The target was a thioredoxin domain-containing protein from Paenibacillus.

Target sequence: MKEMNQQELLEALERKGEPLVVFFYTPLCGTCKAARRMLEVAEHLLPKELLIAAGNVNMLPMLVNTYRISSVPALLVAPADRSKAPHIYYSMGSVERVLDYIRSVTS

Starting nanobody (VHH), numbered sequentially along the chain: QLQLVESGGGLVQAGGSLRLSCTASGSTYGMGWFRQGPGKEREFVAVIRVWDGSTYYVDSVKGRFTISRDNAKNTLYLQMNSLKSEDTAVYYCAATTWYRSNNRLYWGKGTRVTVSS

The predicted pose of the binder on its target:
């Protein structure tokens, strides 16, 4: 996963033609650590070209406000067609579920 | 359709070893092993990233299991050493393909591993 700041994430979310995955977390969040491990597994099964970014929500006030991020961990999955709204998921209970979330925009 | 054919499962005594194989019918970019024990949900075991060989394991198998891949044969391996009764499960090969942002996850039929005490 690539750690990204607010400007980098805003630019990536505006960029069309490729799907984007963003993992939202805070540093001292235990469930975020478990979700990060599941995403690391998922990343090994996902294409090299798929951008999977991570961001500390404390440093991302515009994204939190724009996408109404209500808790962490959260997974934002944006389709390549940016006219379609991204999907935001809060339940990351298994690697298979995380893959299903990501596949919803890559298929 | 990508086809995944697993082999190498069987009955083994605790402390023993088995080697699982999974052959893919076409190109993959990620492969891994999952397992489902009796009455349990399918769980992650090990994955390998095809393009750089990076590996990741569930904690309970670290140091005992080794995932590897023969790129020329499109074959995934799981070397399982120091087997324990809790390793008893159906082991599934999983693999992904990629075509123009279309990501598909494929599963094998599974191979049964039984570890007797």
């Amino acid at each position: 996963m690539k750690e990204m700041n607010q400007q980098e994430l805003l630019e990536a979310l505006e960029r069309k033609g490729e799907p984007l995955v963003v993992f939202f977390y805070t540093p001292l969040c235990g469930t975020c650590k478990a979700a990060r491990r599941m995403l690391e597994v998922a990343e090994h099964l996902l294409p090299k070209e798929l951008l999977i970014a991570a961001g500390n929500v404390n440093m991302l006030p515009m994204l939190v406000n724009t996408y109404r991020i209500s808790s962490v961990p959260a997974l934002l999955v944006a389709p390549a067609d940016r006219s379609k709204a991204p999907h935001i998921y809060y339940s990351m209970g298994s690697v298979e579920r995380v893959l299903d979330y990501i596949r919803s925009v890559t298929s | 359709q990508l086809q995944l054919v697993e082999s190498g499962g069987g009955l083994v005594q605790a402390g023993g070893s088995l080697r699982l194989s999974c052959t893919a019918s076409g190109s993959t970019y990620g492969m891994g092993w999952f397992r489902q024990g009796p009455g349990k949900e399918r769980e992650f075991v090990a994955v390998i990233r095809v393009w750089d060989g990076s590996t990741y394991y569930v904690d309970s198998v670290k140091g005992r299991f080794t995932i590897s891949r023969d790129n020329a044969k499109n074959t995934l391996y799981l070397q399982m050493n120091s087997l324990k009764s809790e390793d008893t499960a159906v082991y599934y090969c999983a693999a992904t393909t990629w075509y123009r942002s279309n990501n598909r996850l494929y599963w094998g039929k599974g191979t049964r591993v039984t570890v007797s005490s």

Everything said here about binding, structures and outcomes alike, was computed rather than measured.

## Variant 1: N103S

N103S, in the binder's CDR3, was predicted to be neutral. Asn103 had only grazed the target, whereas serine hydrogen-bonded to target Thr106, including backbone to backbone, and binder Phe44 picked up target Val95. Exposed hydrogen bonds often just replace bonds to water, which may be why these earned nothing. The starting design remained the incumbent.

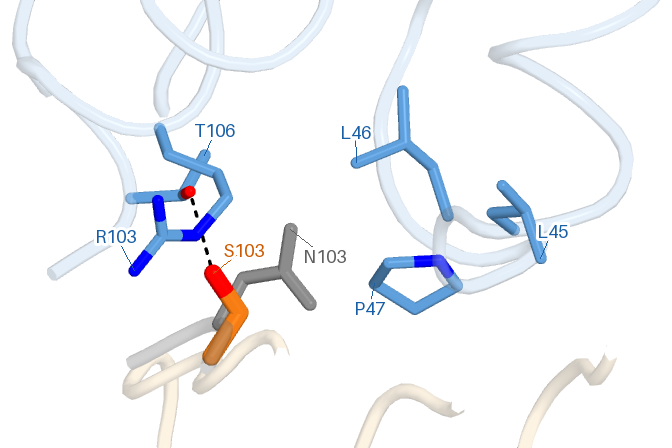
N103S near target Leu45, Leu46, Pro47, Arg103 and Thr106, with the old side chain gray, the new one orange and target residues blue. Dashes in these pictures mark polar contacts in a single prediction; the text follows the consensus of the predictions, so the two can differ.

## Variant 2: R49Y

The CDR2 edit R49Y gave a large predicted loss and was dropped. Arg49 had rested against target His44, and with tyrosine the model could not place the binder reliably. A rigid ring may be a poor substitute for arginine's long, flexible, charged side chain here.

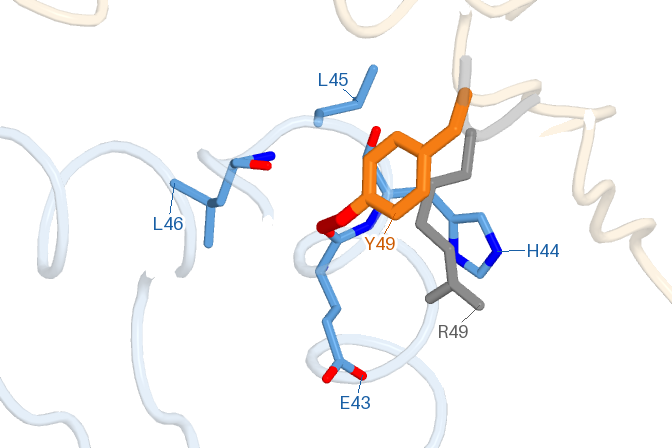
R49Y beside target Glu43, His44, Leu45 and Leu46.

## Variant 3: S54L

With S54L, also in CDR2, the nanobody was less likely to bind, by the model. Ser54 had hydrogen-bonded to target His44, which a leucine side chain cannot do. Losing that bond is a plausible cause, although the variant gave no dependable complex to inspect. Serine stayed.

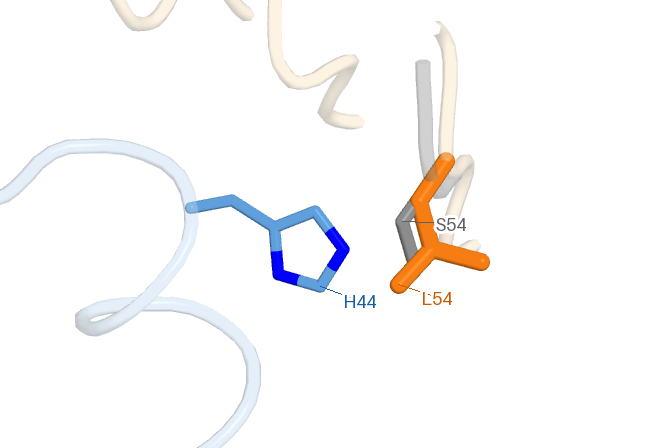
S54L next to target His44.

## Variant 4: Y29V

Predicted affinity rose sharply with Y29V in CDR1, and this variant became the incumbent. Tyrosine and valine both lay against the target's loop residues Leu46 and Pro47, so the contacts alone did not explain the gain. Perhaps a compact aliphatic group fitted this nonpolar patch more easily than a bulky ring.

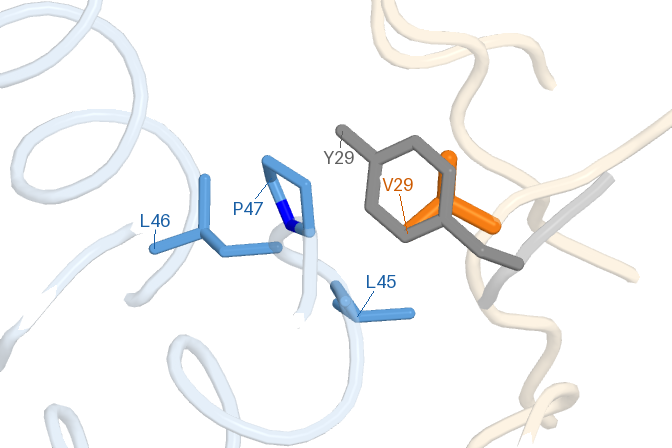
Y29V with target Leu45, Leu46 and Pro47.

## Variant 5: V47P

V47P, on the strand leading into CDR2, was predicted to be deleterious and was not kept. Proline retained valine's contacts with target Val41, His44 and Leu45, but its surroundings shifted. Binder Phe34 and Phe44 gained target Leu45 and Val95, respectively, while binder Val29 left target Leu46 and binder Tyr56 left target Glu40. Proline's constrained backbone may have distorted the strand.

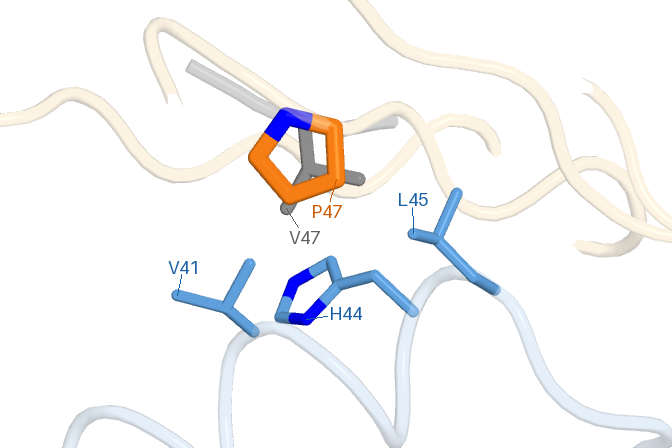
V47P facing target Val41, His44 and Leu45.

## Variant 6: M31V

M31V, at the end of CDR1, lowered predicted affinity, so methionine was retained. Both side chains made only marginal contact with target Leu45, leaving no clear explanation at the interface. This position usually points into a nanobody's core, where valine may have supported the binding loops less well.

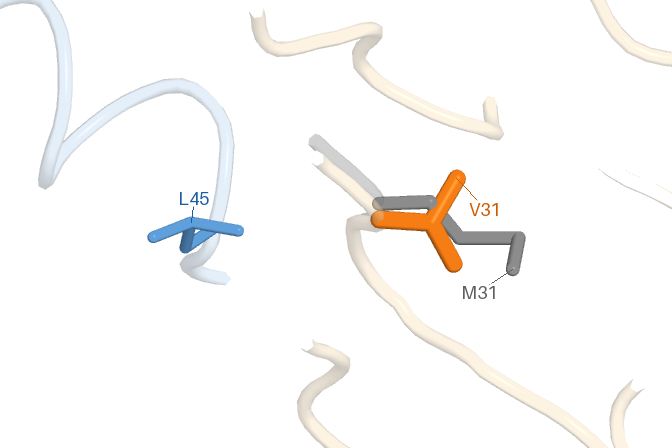
M31V near target Leu45.

## Variant 7: V47G

V47G made the binder far less likely to bind, by the model, and was discarded. At the base of CDR2, Val47 had covered Val41, His44 and Leu45 on the target helix; with glycine, no trustworthy binding arrangement emerged. Removing the side chain probably sacrificed central hydrophobic packing and may also have loosened the strand.

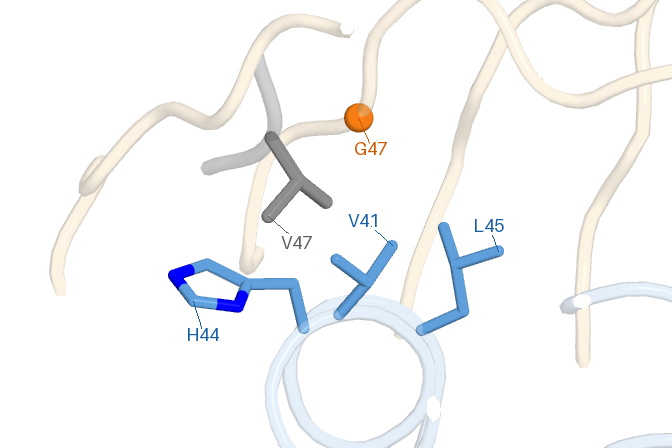
V47G opposite target Val41, His44 and Leu45.

## Variant 8: R49S

R49S in CDR2 was predicted to be strongly deleterious, and the incumbent stood. Arginine had leaned on target His44, while the serine variant could not be positioned with confidence. Since neither a large aromatic nor a small polar residue could replace it, arginine's reach, charge or both seemed to matter.

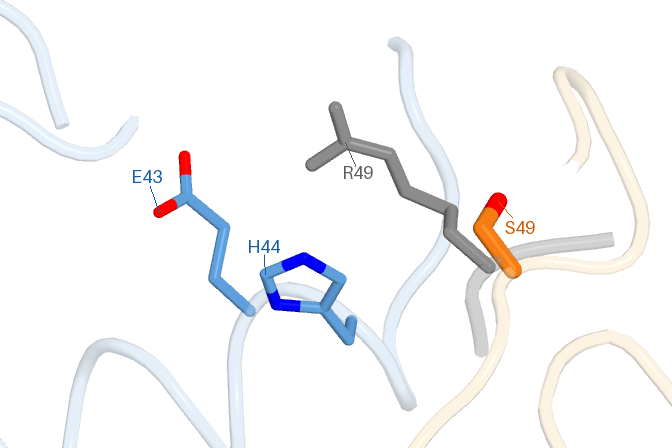
R49S alongside target Glu43 and His44.

## Variant 9: W98V

The CDR3 edit W98V brought a predicted gain and joined Y29V in the incumbent. Trp98 had contacted target Leu46, Pro47 and Thr106, whereas valine had no consistent partner. Elsewhere, binder Trp107 gained a hydrogen bond to target Glu96. Removing the bulky indole may have let the rest of the binder settle better, outweighing the lost packing.

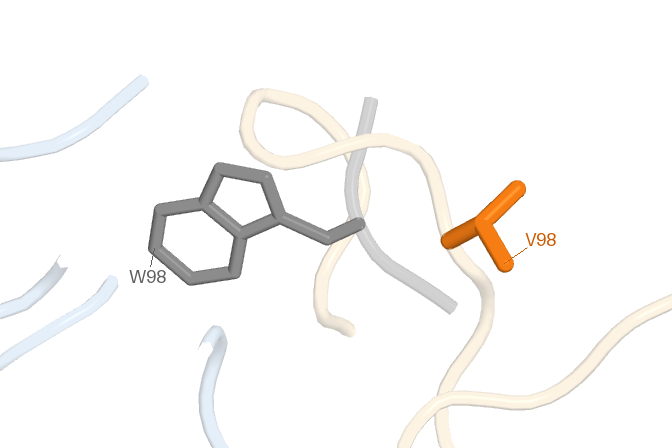
W98V, with the old binder laid onto the new pose and no target residue close enough to draw.

## Variant 10: N103L

Predicted affinity was essentially unchanged by N103L in CDR3, and the edit was not carried forward. In this incumbent, binder Asn103 touched target Leu46 and Arg103, and leucine kept only the latter. Binder Val98 reached target Pro47, but the hydrogen bond from binder Trp107 to target Glu96 disappeared. These changes may have cancelled out.

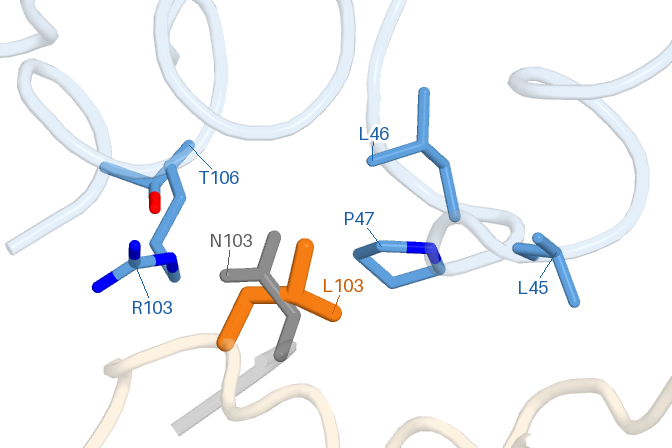
N103L among target Leu45, Leu46, Pro47, Arg103 and Thr106.

## Variant 11: M31Y

M31Y caused a steep fall in predicted affinity and was rejected. Like methionine, tyrosine hardly reached target Leu45. However, binder Val29, Tyr56 and Thr96 lost their packing against target Leu46, Glu40 and Leu45, respectively, while binder Phe34 and Phe44 gained target Leu45 and Val95. Together with M31V, this suggested that methionine's shape helped hold the binding surface in position from beneath CDR1.

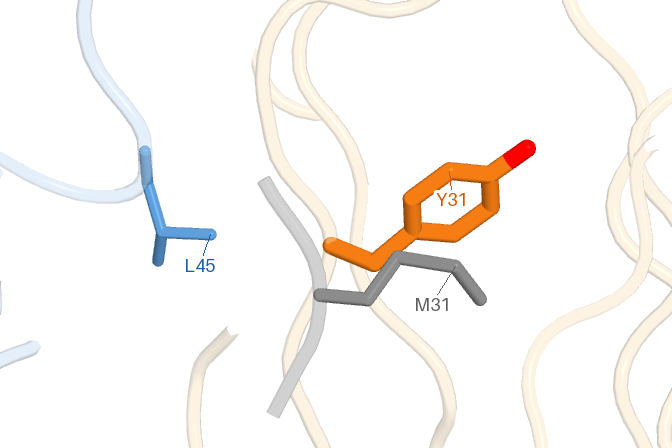
M31Y with target Leu45.

## Variant 12: W51L

W51L, at the tip of CDR2, left the design about as likely to bind, by the model, so the incumbent was unchanged. Trp51 had lain against target Lys48, and leucine made no lasting contact. Binder Arg49 took up Lys48 and hydrogen-bonded to the backbone of target Glu43, while binder Val29 gained target Pro47. Against that, binder Ser54 lost its hydrogen bond to target His44, possibly offsetting the additions.

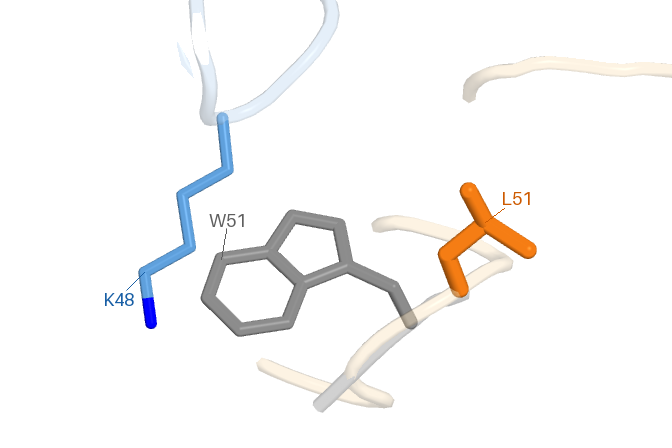
W51L beside target Lys48.

## Variant 13: V29F

V29F produced a predicted loss, and valine stayed in CDR1. Val29 contacted target Leu46 in this incumbent, while phenylalanine reached Pro47 as well, so wider contact did not help. With both tyrosine and phenylalanine ranking below valine, aromatic bulk looked a likelier problem than tyrosine's hydroxyl.

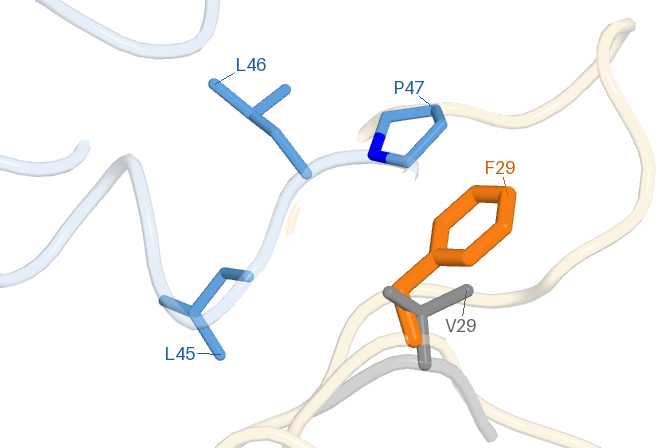
V29F near target Leu45, Leu46 and Pro47.

## Variant 14: W51S

W51S was predicted to be beneficial and entered the incumbent alongside Y29V and W98V. Serine only brushed target Lys48, where tryptophan had packed. As with W51L, binder Arg49 gained Lys48 and a hydrogen bond to the backbone of target Glu43, and binder Val29 gained target Pro47. This time, binder Ser54 kept its bond to target His44. A small polar residue may have made room for Arg49 without disturbing the rest of CDR2.

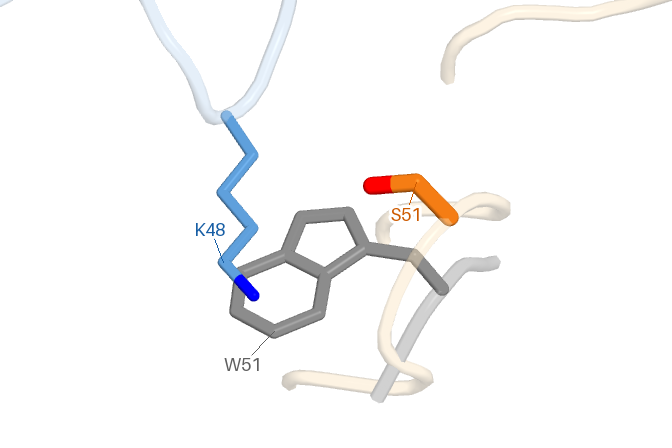
W51S next to target Lys48.

## Variant 15: N103L

On the updated incumbent, N103L was predicted to be deleterious and was set aside. Binder Asn103 now sat against target Asp100 and Arg103, and leucine exchanged Asp100 for target Leu46. A polar amide probably suited those charged neighbors better. Asn103 had lacked the Asp100 contact when the same edit was neutral, which may explain why the outcome depended on the background.

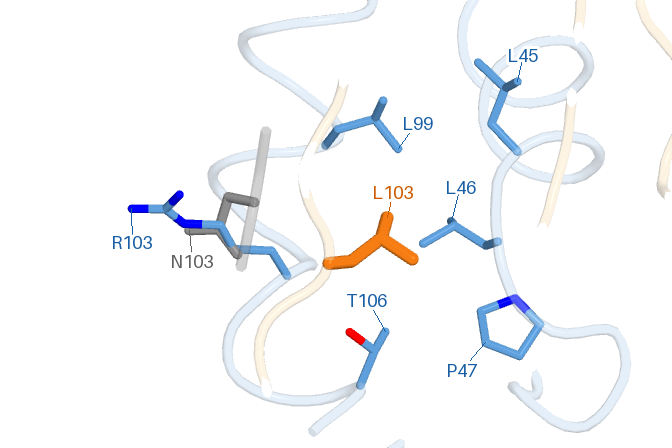
N103L, with the old binder laid onto the new pose, near target Leu45, Leu46, Pro47, Leu99, Arg103 and Thr106.

## Variant 16: G30M

A large predicted loss followed G30M in CDR1, so glycine was kept. Gly30 had sat at the edge of contact with target His44 and Leu45, and the methionine variant yielded no reliable complex. There may have been no room for a side chain, or the loop may have needed glycine's backbone freedom.

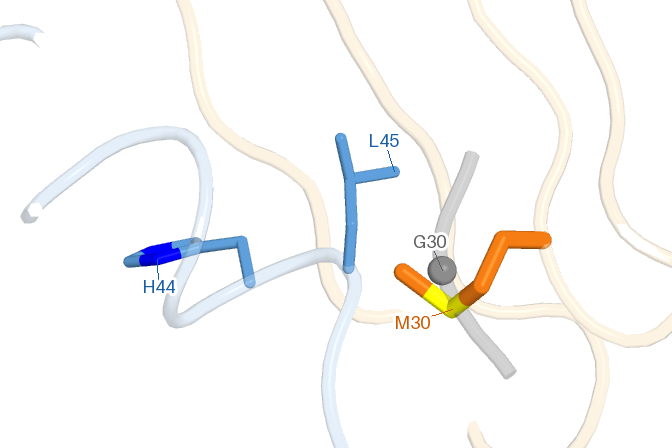
G30M facing target His44 and Leu45.

## Variant 17: T96L

Predicted affinity fell with T96L, near the start of CDR3, and the edit was not adopted. Thr96 had hydrogen-bonded to the backbone of target Leu45 and nestled against Leu45 and Arg103. Leucine added target Leu46 and Leu99 but gave up that bond. Binder Arg49 gained hydrogen bonds to the target backbone at His44 and Leu46, yet binder Val29 lost target Leu46 and Pro47, and binder Val47 lost target His44. The larger side chain apparently removed a polar anchor and displaced its neighbors.

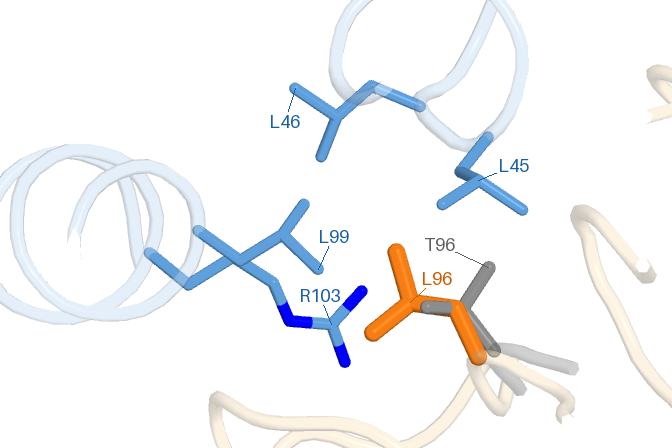
T96L among target Leu45, Leu46, Leu99 and Arg103.

## The resulting design

The best design was variant 14, carrying Y29V, W51S and W98V. By the model, it was far more likely to bind than the start, and its interface was predicted with confidence.

Final sequence: QLQLVESGGGLVQAGGSLRLSCTASGSTVGMGWFRQGPGKEREFVAVIRVSDGSTYYVDSVKGRFTISRDNAKNTLYLQMNSLKSEDTAVYYCAATTVYRSNNRLYWGKGTRVTVSS

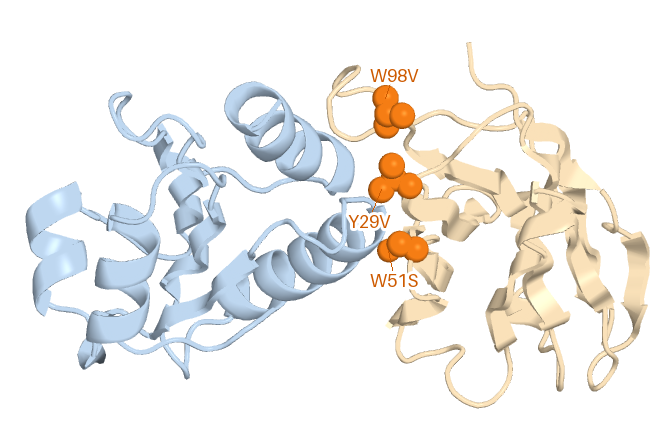
The whole final complex, with the target pale blue, the binder pale orange and the side chains changed by Y29V, W51S and W98V as orange spheres.

## What the predictions favored

The predictions favored a binder that covered the target's Glu40 to Leu45 helical stretch and the loop after it. Binder Val47 supplied compact hydrophobic packing there, flanked by the aromatic Phe44 and Tyr56. Around them, the preferred binder residues were a long, charged Arg49 reaching target Glu43, His44 and Lys48, and the small hydroxyl-bearing Ser54 and Thr96, bonding to target His44 and the Leu45 backbone. On the target's Glu96 to Arg103 helical stretch, a polar binder Asn103 worked alongside Leu105 and Trp107. Binder Phe44, Tyr56, Leu105 and Trp107 were never edited, so their roles rested on contacts alone.

Near the target's Leu46 to Lys48 loop, the predictions preferred smaller side chains to aromatics: valine at binder positions 29 and 98, and serine at 51. They disfavored replacing Arg49, putting glycine or proline at 47, and trading the hydroxyl at 54 or 96 for leucine. They also favored keeping binder Gly30 and Met31, where every edit tried brought a predicted loss despite minimal contact with the target.